# Substitutions in an antibody Fv against a ferredoxin oxidoreductase subunit

The target is 2-oxoglutarate ferredoxin oxidoreductase subunit delta from Actinomycetota.

Target sequence: MAATDPTDHTDTAAGRVSRGTLVIDTERCKGCELCIAACPPSVLEMSAEVNEMGYRFPVLHVGCTGCTACQMVCPDYVFDVYRFKKERPAGEASA

Starting Fv, with heavy (HC) and light (LC) chains each numbered sequentially: VH: EVQLVQSGAEVKKPGESLKISCKGSGYDVTKYFLGWVRQMPGKGLEWMGLILLGVSHAEYSPSFQGQVTISADKSITTAYLQWSSLKASDTAMYYCARDNHDDFNAFDSWGQGTLVTVSS VL: DIVMTQTPLSSPVTLGQPASISCRSSQSSDTEYIPDNFSWLQQRPGQPPRLLIYEASFRLSGVPDRFSGSGAGTDFTLKISRVEAEDVGVYYCMQVDNSLRTFGGGTKVEIK

All structures and binding outcomes here are computed predictions, not measurements.

## HC D102H + HC N105R + LC P35Q + LC S99M

Introduced into the starting Fv, our baseline, these four substitutions are predicted to be neutral for binding. In CDR-H3, HC D102 hydrogen-bonds to target T65, whereas histidine lies against target P40 and C67. HC R105 finds no steady partner, LC 35 trades target R83 for R88, and LC 99 stays on target M72. The pose shifts and LC D36 gains a salt bridge to target R83, so gains and losses may cancel. The baseline stands.

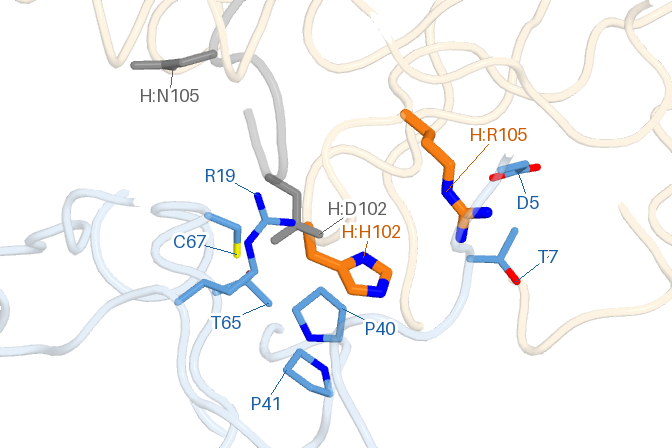
HC D102H + HC N105R near target P40, T65 and C67, with old side chains gray, new ones orange and target residues blue. Each close-up shows one of several predicted models, with close polar atoms joined by dashes; the discussion ignores those that don't recur across predictions.

## LC N37R

With LC N37R, the binder likely ranks alongside the baseline. The CDR-L1 asparagine only grazes target R83, and arginine only grazes target T68. Neither seems to contribute much, and the asparagine stays.

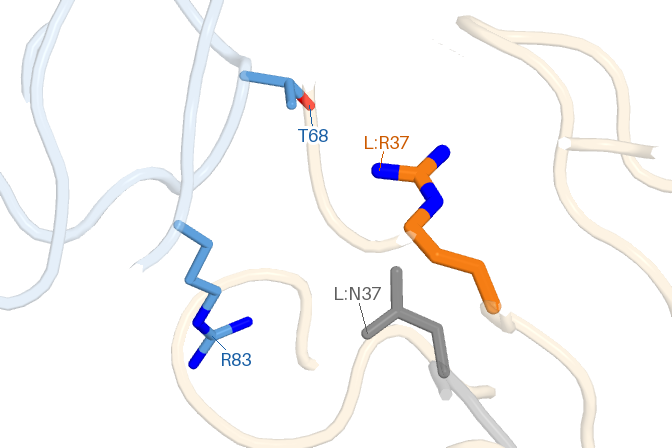
LC N37R with target T68 and R83.

## HC D102R

The predicted outcome of HC D102R is a loss of binding. The aspartate that hydrogen-bonds to target T65 is gone, and the variant cannot be placed reliably on the target. A long cation may sit poorly near target R19, but that is inference.

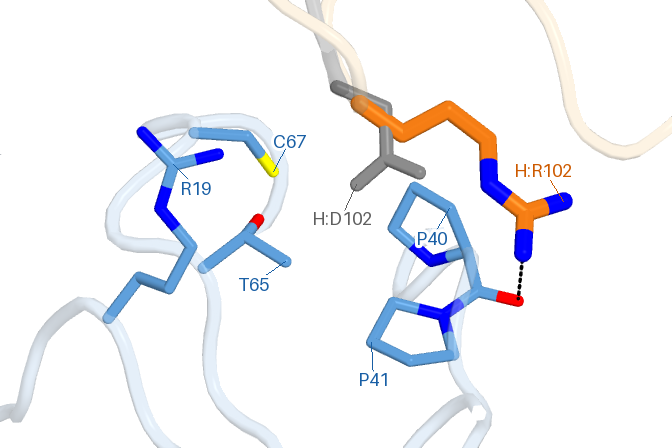
HC D102R among target R19, P40, P41 and T65.

## HC V55F + HC D102T + HC D103Q + LC F58L

Here the four substitutions lower predicted binding. In the baseline, HC V55 rests on target A37, HC D102 bonds to target T65, HC D103 pairs with target R19, and LC F58 lies along target K86 and R88. The variant has no dependable pose. Removing two acids near a target arginine could be costly, though no single change can be blamed.

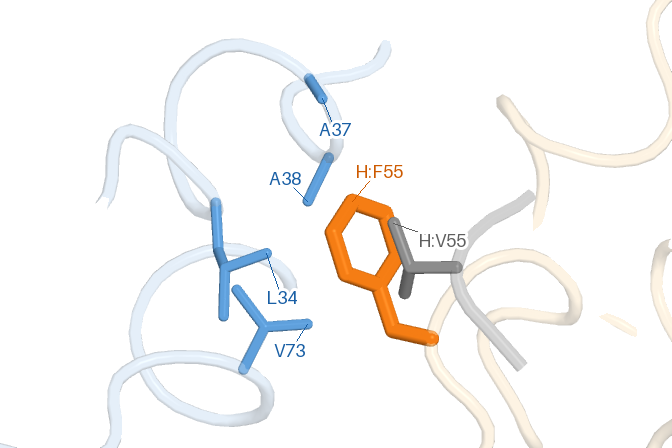
HC V55F beside target L34, A37, A38 and V73.

## HC V55N + LC T31W + LC Y33Q

For the HC V55N + LC T31W + LC Y33Q variant, predicted affinity falls sharply. It puts polar amides in place of the valine on target A37 and the CDR-L1 ring on target Y82, and adds bulk at LC 31, which had no stable contact. Lost nonpolar packing is a plausible cause, but the new geometry is uncertain.

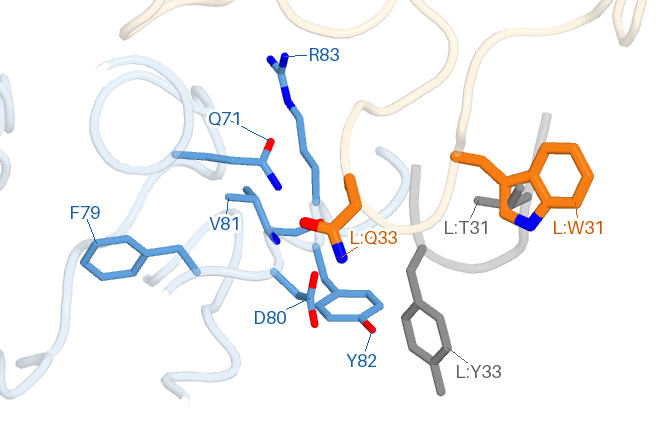
LC Y33Q + LC T31W, laid onto the baseline pose near target Y82 and R83.

## HC F33D + HC D102N + LC I34L + LC S99Y

All told, this variant is expected to bind far more weakly. HC F33 in CDR-H1 covers target A69 and M72, a nonpolar surface that should suit aspartate poorly. Tyrosine at LC 99 might also crowd target M72, while HC 102 loses its charge and LC I34 had only brushed target R83. Without a trustworthy pose, these effects remain unresolved.

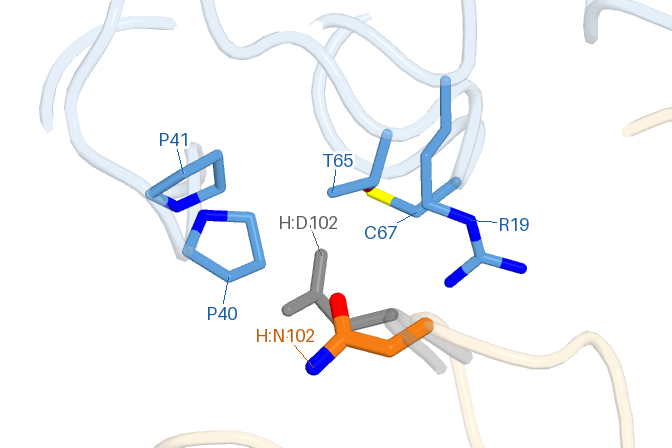
HC D102N with target R19, P40, T65 and C67.

## HC K31L + LC Y33D + LC S99T

Introduced together, HC K31L + LC Y33D + LC S99T are a predicted setback for binding. Leucine cannot reproduce the lysine's hydrogen bond to the target C39 backbone, aspartate offers target Y82 no ring, and threonine adds a branch beside target M72. Any of these could matter, and the complex is too uncertain to say which.

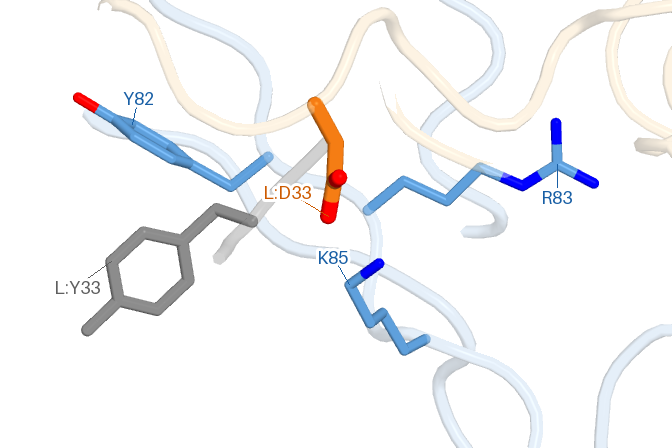
LC Y33D, superposed on the baseline pose beside target Y82, R83 and K85.

## LC P35V + LC R59K + LC R101D

With LC P35V + LC R59K + LC R101D, the binder likely ranks below the baseline. LC P35 originally touches target R83, LC R59 touches target S94, and LC R101 skims target M72. The charge reversal in CDR-L3 is the most drastic change, but no reliable pose emerges to explain the loss. The starting Fv remains the baseline.

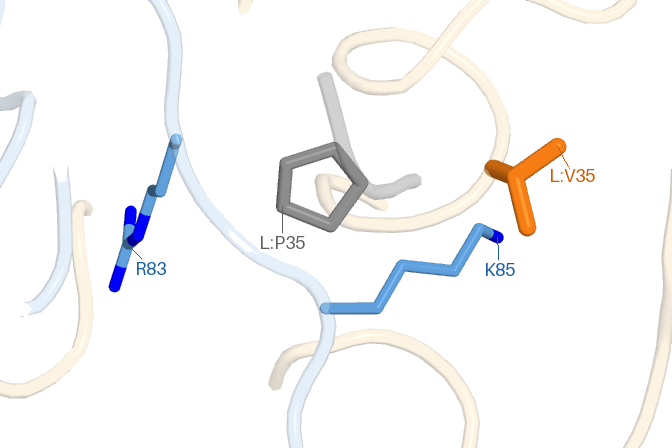
LC P35V, laid onto the baseline pose near target R83 and K85.

## HC D102Y

The computed outcome of HC D102Y is a gain in binding. Where aspartate engaged only target T65, tyrosine also lies against target P40 and P41, while holding T65 through packing and a backbone hydrogen bond. Aromatic rings pair well with prolines, which probably explains the gain, although histidine reached P40 without net benefit in its mixed variant. Nearby, HC F104 settles onto target G66 and C67. This variant becomes the baseline.

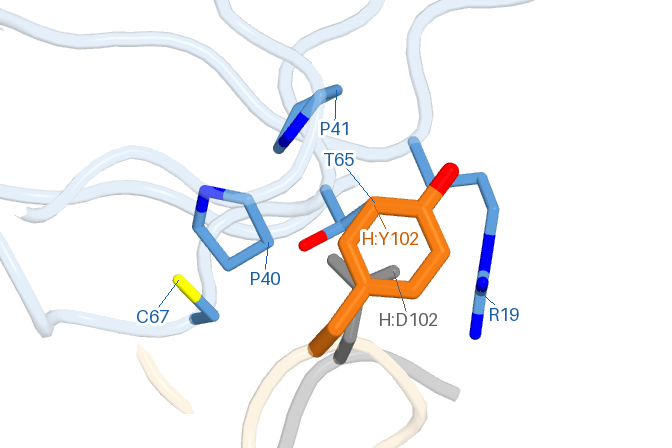
HC D102Y beside target P40, P41 and T65.

## HC G54R + LC S57D + LC F58Y

Here HC G54R + LC S57D + LC F58Y raises predicted binding greatly. The CDR-H2 glycine had no steady contact, whereas arginine stretches along target A38, C39 and P40, hydrogen-bonding to the A37 and C39 backbone and to S42. Its guanidinium is well suited to exposed carbonyls.

In CDR-L2, LC 57 has no stable partner before or after, and LC 58 stays on target K86. The pose shifts, bringing HC F33 onto target C67 and HC V55 onto target A38. The contacts point toward the arginine, but its share is not isolated. All three substitutions are carried forward.

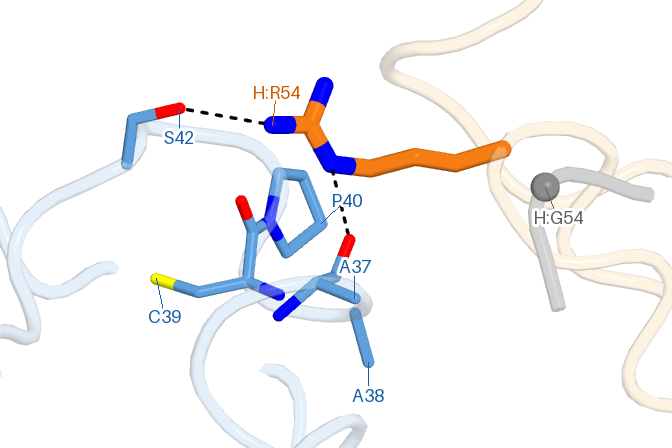
HC G54R with target A37, A38, C39, P40 and S42.

## HC L52I + LC T31A + LC P35V + LC D97Y

For this variant, modelled affinity rises relative to the baseline. HC L52 touched target A38, while isoleucine reaches target A69 and M72, perhaps fitting that nonpolar patch better. LC 35 gives up its current contact with target K85, and LC 31 and LC 97 make no lasting contact in either form. HC R54 moves a hydrogen bond from the target C39 backbone to that of P40. Credit belongs to the set, and all four enter the baseline.

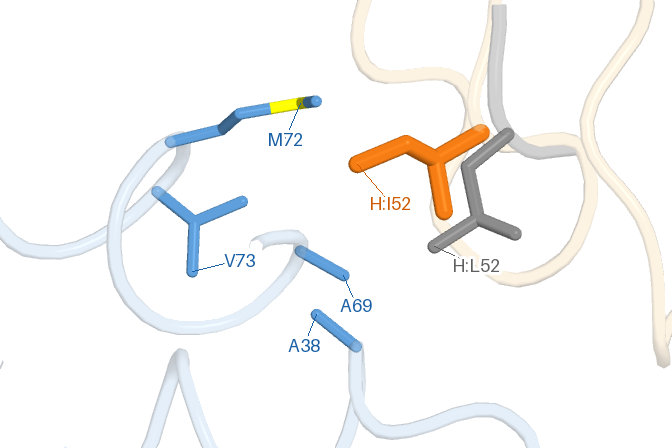
HC L52I near target A38, A69 and M72, with the previous binder laid onto the new pose.

## HC H101F + HC Y102S + HC D103H

All told, the HC H101F + HC Y102S + HC D103H variant is predicted to bind more weakly. Phenylalanine keeps the packing of HC H101 on target P40 and C67 but loses its hydrogen bond to target T65. HC Y102 by now touches target H9 and bonds to the P40 backbone; serine does neither, despite making backbone hydrogen bonds to target R19 and R83. HC 103 leaves target T7. A looser hold around target T65 and P40 may be responsible.

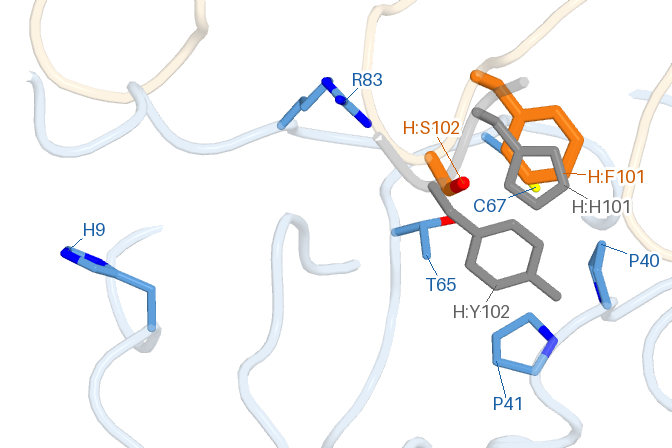
HC H101F + HC Y102S among target H9, P40, T65 and C67.

## HC Y102V + HC D103R + LC D36E

Introduced into the baseline, HC Y102V + HC D103R + LC D36E is a large predicted setback. Valine only grazes target R19 and T65, replacing the tyrosine's packing and hydrogen bond. HC 103 leaves target T7 and brings a positive charge near target R19 and R83, while LC 36 stays peripheral. HC H101 also loses its packing on target T65, suggesting that the loop as a whole sits less well.

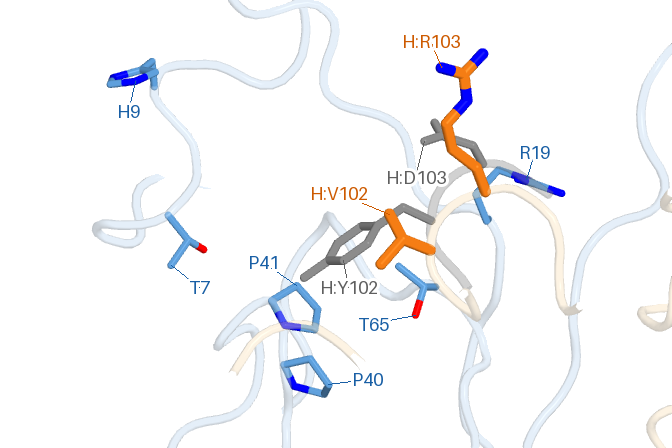
HC Y102V + HC D103R with target T7, H9, R19 and T65.

## HC K31I + HC H57R + LC E55M + LC Y58F

With these four substitutions, the binder likely ranks far below the baseline. LC E55 forms salt bridges with target R19 and R83, whereas methionine retains only packing on target K86. LC F58 loses the tyrosine's contact with target R88 and its hydrogen bond to the E87 backbone. HC 57 keeps target V73 but loses M72, HC 31 remains marginal, and the pose shifts. The lost charge pairing is a reasonable suspect, though untested alone.

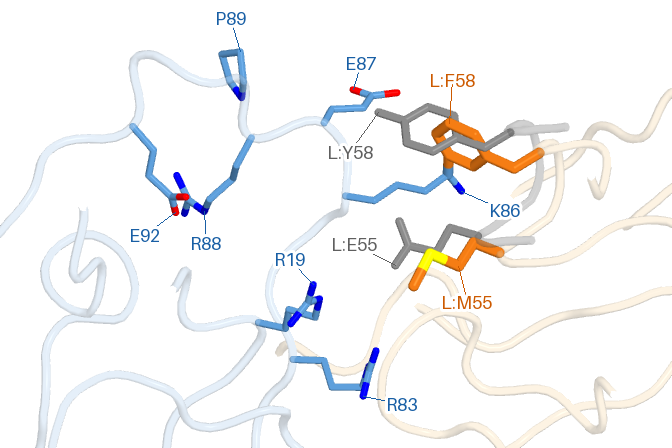
LC Y58F + LC E55M beside target R19, R83, K86, E87 and R88.

## HC R54N + HC V55T + LC Y58F + LC S99G

The modelled outcome of this combination is a large loss of binding. Of the arginine's contacts, HC N54 retains only the bond to the target A37 backbone, presumably for lack of reach. HC T55 still covers target A37 and A38. LC F58 holds target R88 but releases K86 and E87, and LC G99 leaves target M72. Several parts of the interface thin out together.

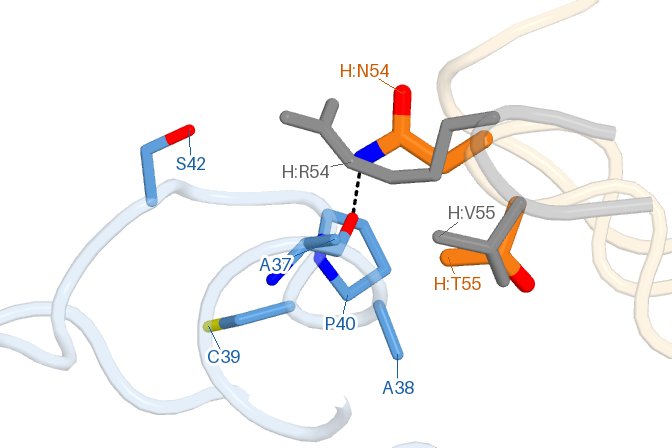
HC R54N + HC V55T near target A37, A38, C39 and P40.

## HC V55W

Here HC V55W alone lowers predicted binding steeply. Valine fits against target A37 and A38, while the tryptophan variant has no credible placement. Alanines let a partner come close to the helix backbone, so there may be too little room for an indole.

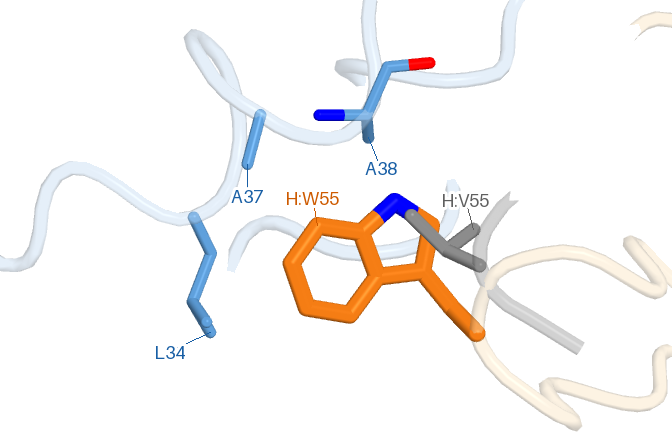
HC V55W beside target L34, A37 and A38.

## HC R54D + HC V55L + HC N105P

For the HC R54D + HC V55L + HC N105P variant, expected affinity falls a long way. Aspartate keeps none of the arginine's contacts with target A37 through P40, consistent with a short acid that cannot donate to carbonyls. Leucine preserves the valine's contacts, but proline loses the asparagine's packing on target R83. HC I52 also leaves target A69 and M72, and new contacts from HC F33 and HC Y102 apparently do not compensate.

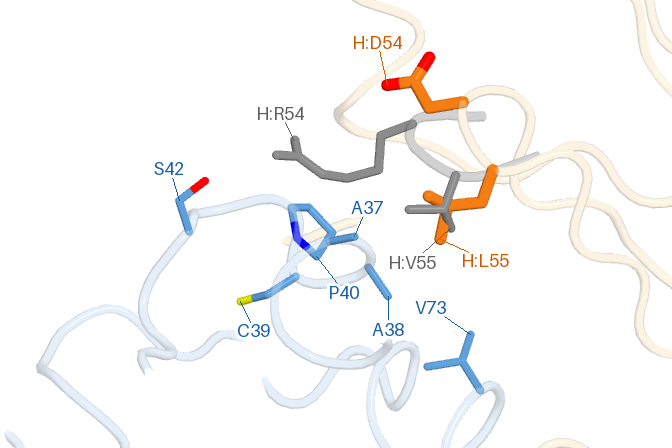
HC R54D + HC V55L with target A37, A38, C39 and P40.

## HC H101D + HC N105Q + LC E32G + LC Y58F

All told, this variant is computed to bind more weakly. HC D101 gains a salt bridge to target R83 and hydrogen bonds to T68, but abandons the histidine's contacts with target P40, T65 and C67. HC Q105 leaves target R83, and LC 32 stays marginal. LC F58 spreads onto target P89 and A93 while losing the E87 backbone bond. The new polar contacts may not repay the lost CDR-H3 packing, and the baseline is retained.

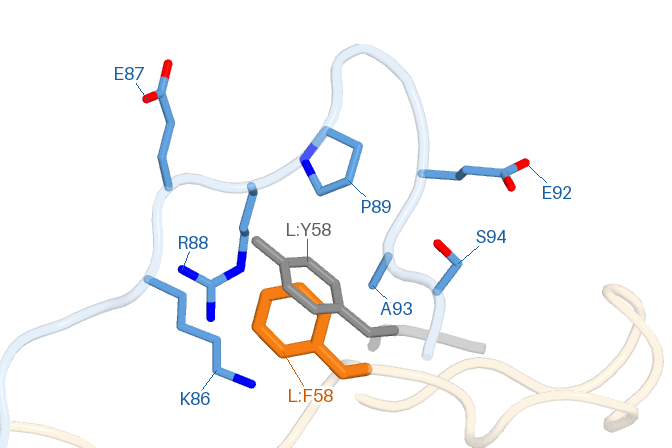
LC Y58F among target K86, E87, R88, P89 and A93.

## What this target wants from a binder

The best design carries HC L52I + HC G54R + HC D102Y and LC T31A + LC P35V + LC S57D + LC F58Y + LC D97Y. It is predicted to bind far better than the starting Fv, with a confidently modelled interface.

Its sequence: VH: EVQLVQSGAEVKKPGESLKISCKGSGYDVTKYFLGWVRQMPGKGLEWMGLIILRVSHAEYSPSFQGQVTISADKSITTAYLQWSSLKASDTAMYYCARDNHYDFNAFDSWGQGTLVTVSS VL: DIVMTQTPLSSPVTLGQPASISCRSSQSSDAEYIVDNFSWLQQRPGQPPRLLIYEADYRLSGVPDRFSGSGAGTDFTLKISRVEAEDVGVYYCMQVYNSLRTFGGGTKVEIK

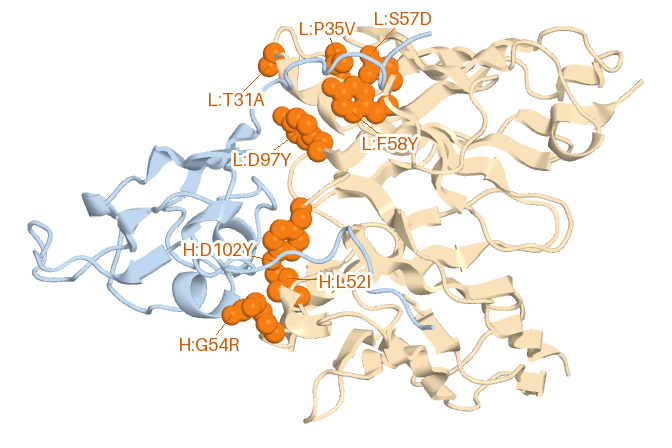
The whole final complex, with the target pale blue, the binder pale orange and side chains that differ from the start as orange spheres.

Along target A37 to P40, the predictions favor a long hydrogen-bond donor, arginine, at HC 54 and a compact nonpolar valine at HC 55. HC F33, HC I52 and HC H57 cover the largely nonpolar surface of target C67, A69, M72 and V73. In CDR-H3, the predictions favor rings that both pack and hydrogen-bond around target P40 and T65: histidine at HC 101 and tyrosine at HC 102, the latter being the only gain traced to a single substitution.

The target's basic patch appears to want acids. LC E55 pairs with target R19 and R83, and LC D57, initially unpartnered, ends up paired with target K86 and R88. Beside them, LC Y58 adds packing and a bond to the target E87 backbone.

The predictions argue most directly against tryptophan at HC 55 and arginine at HC 102. On the weaker evidence of combined substitutions, they also discourage shortening HC R54, placing small residues at HC 102, neutralizing LC E55, removing the LC Y58 hydroxyl, and replacing the rings at HC 33 or LC 33 with smaller polar side chains.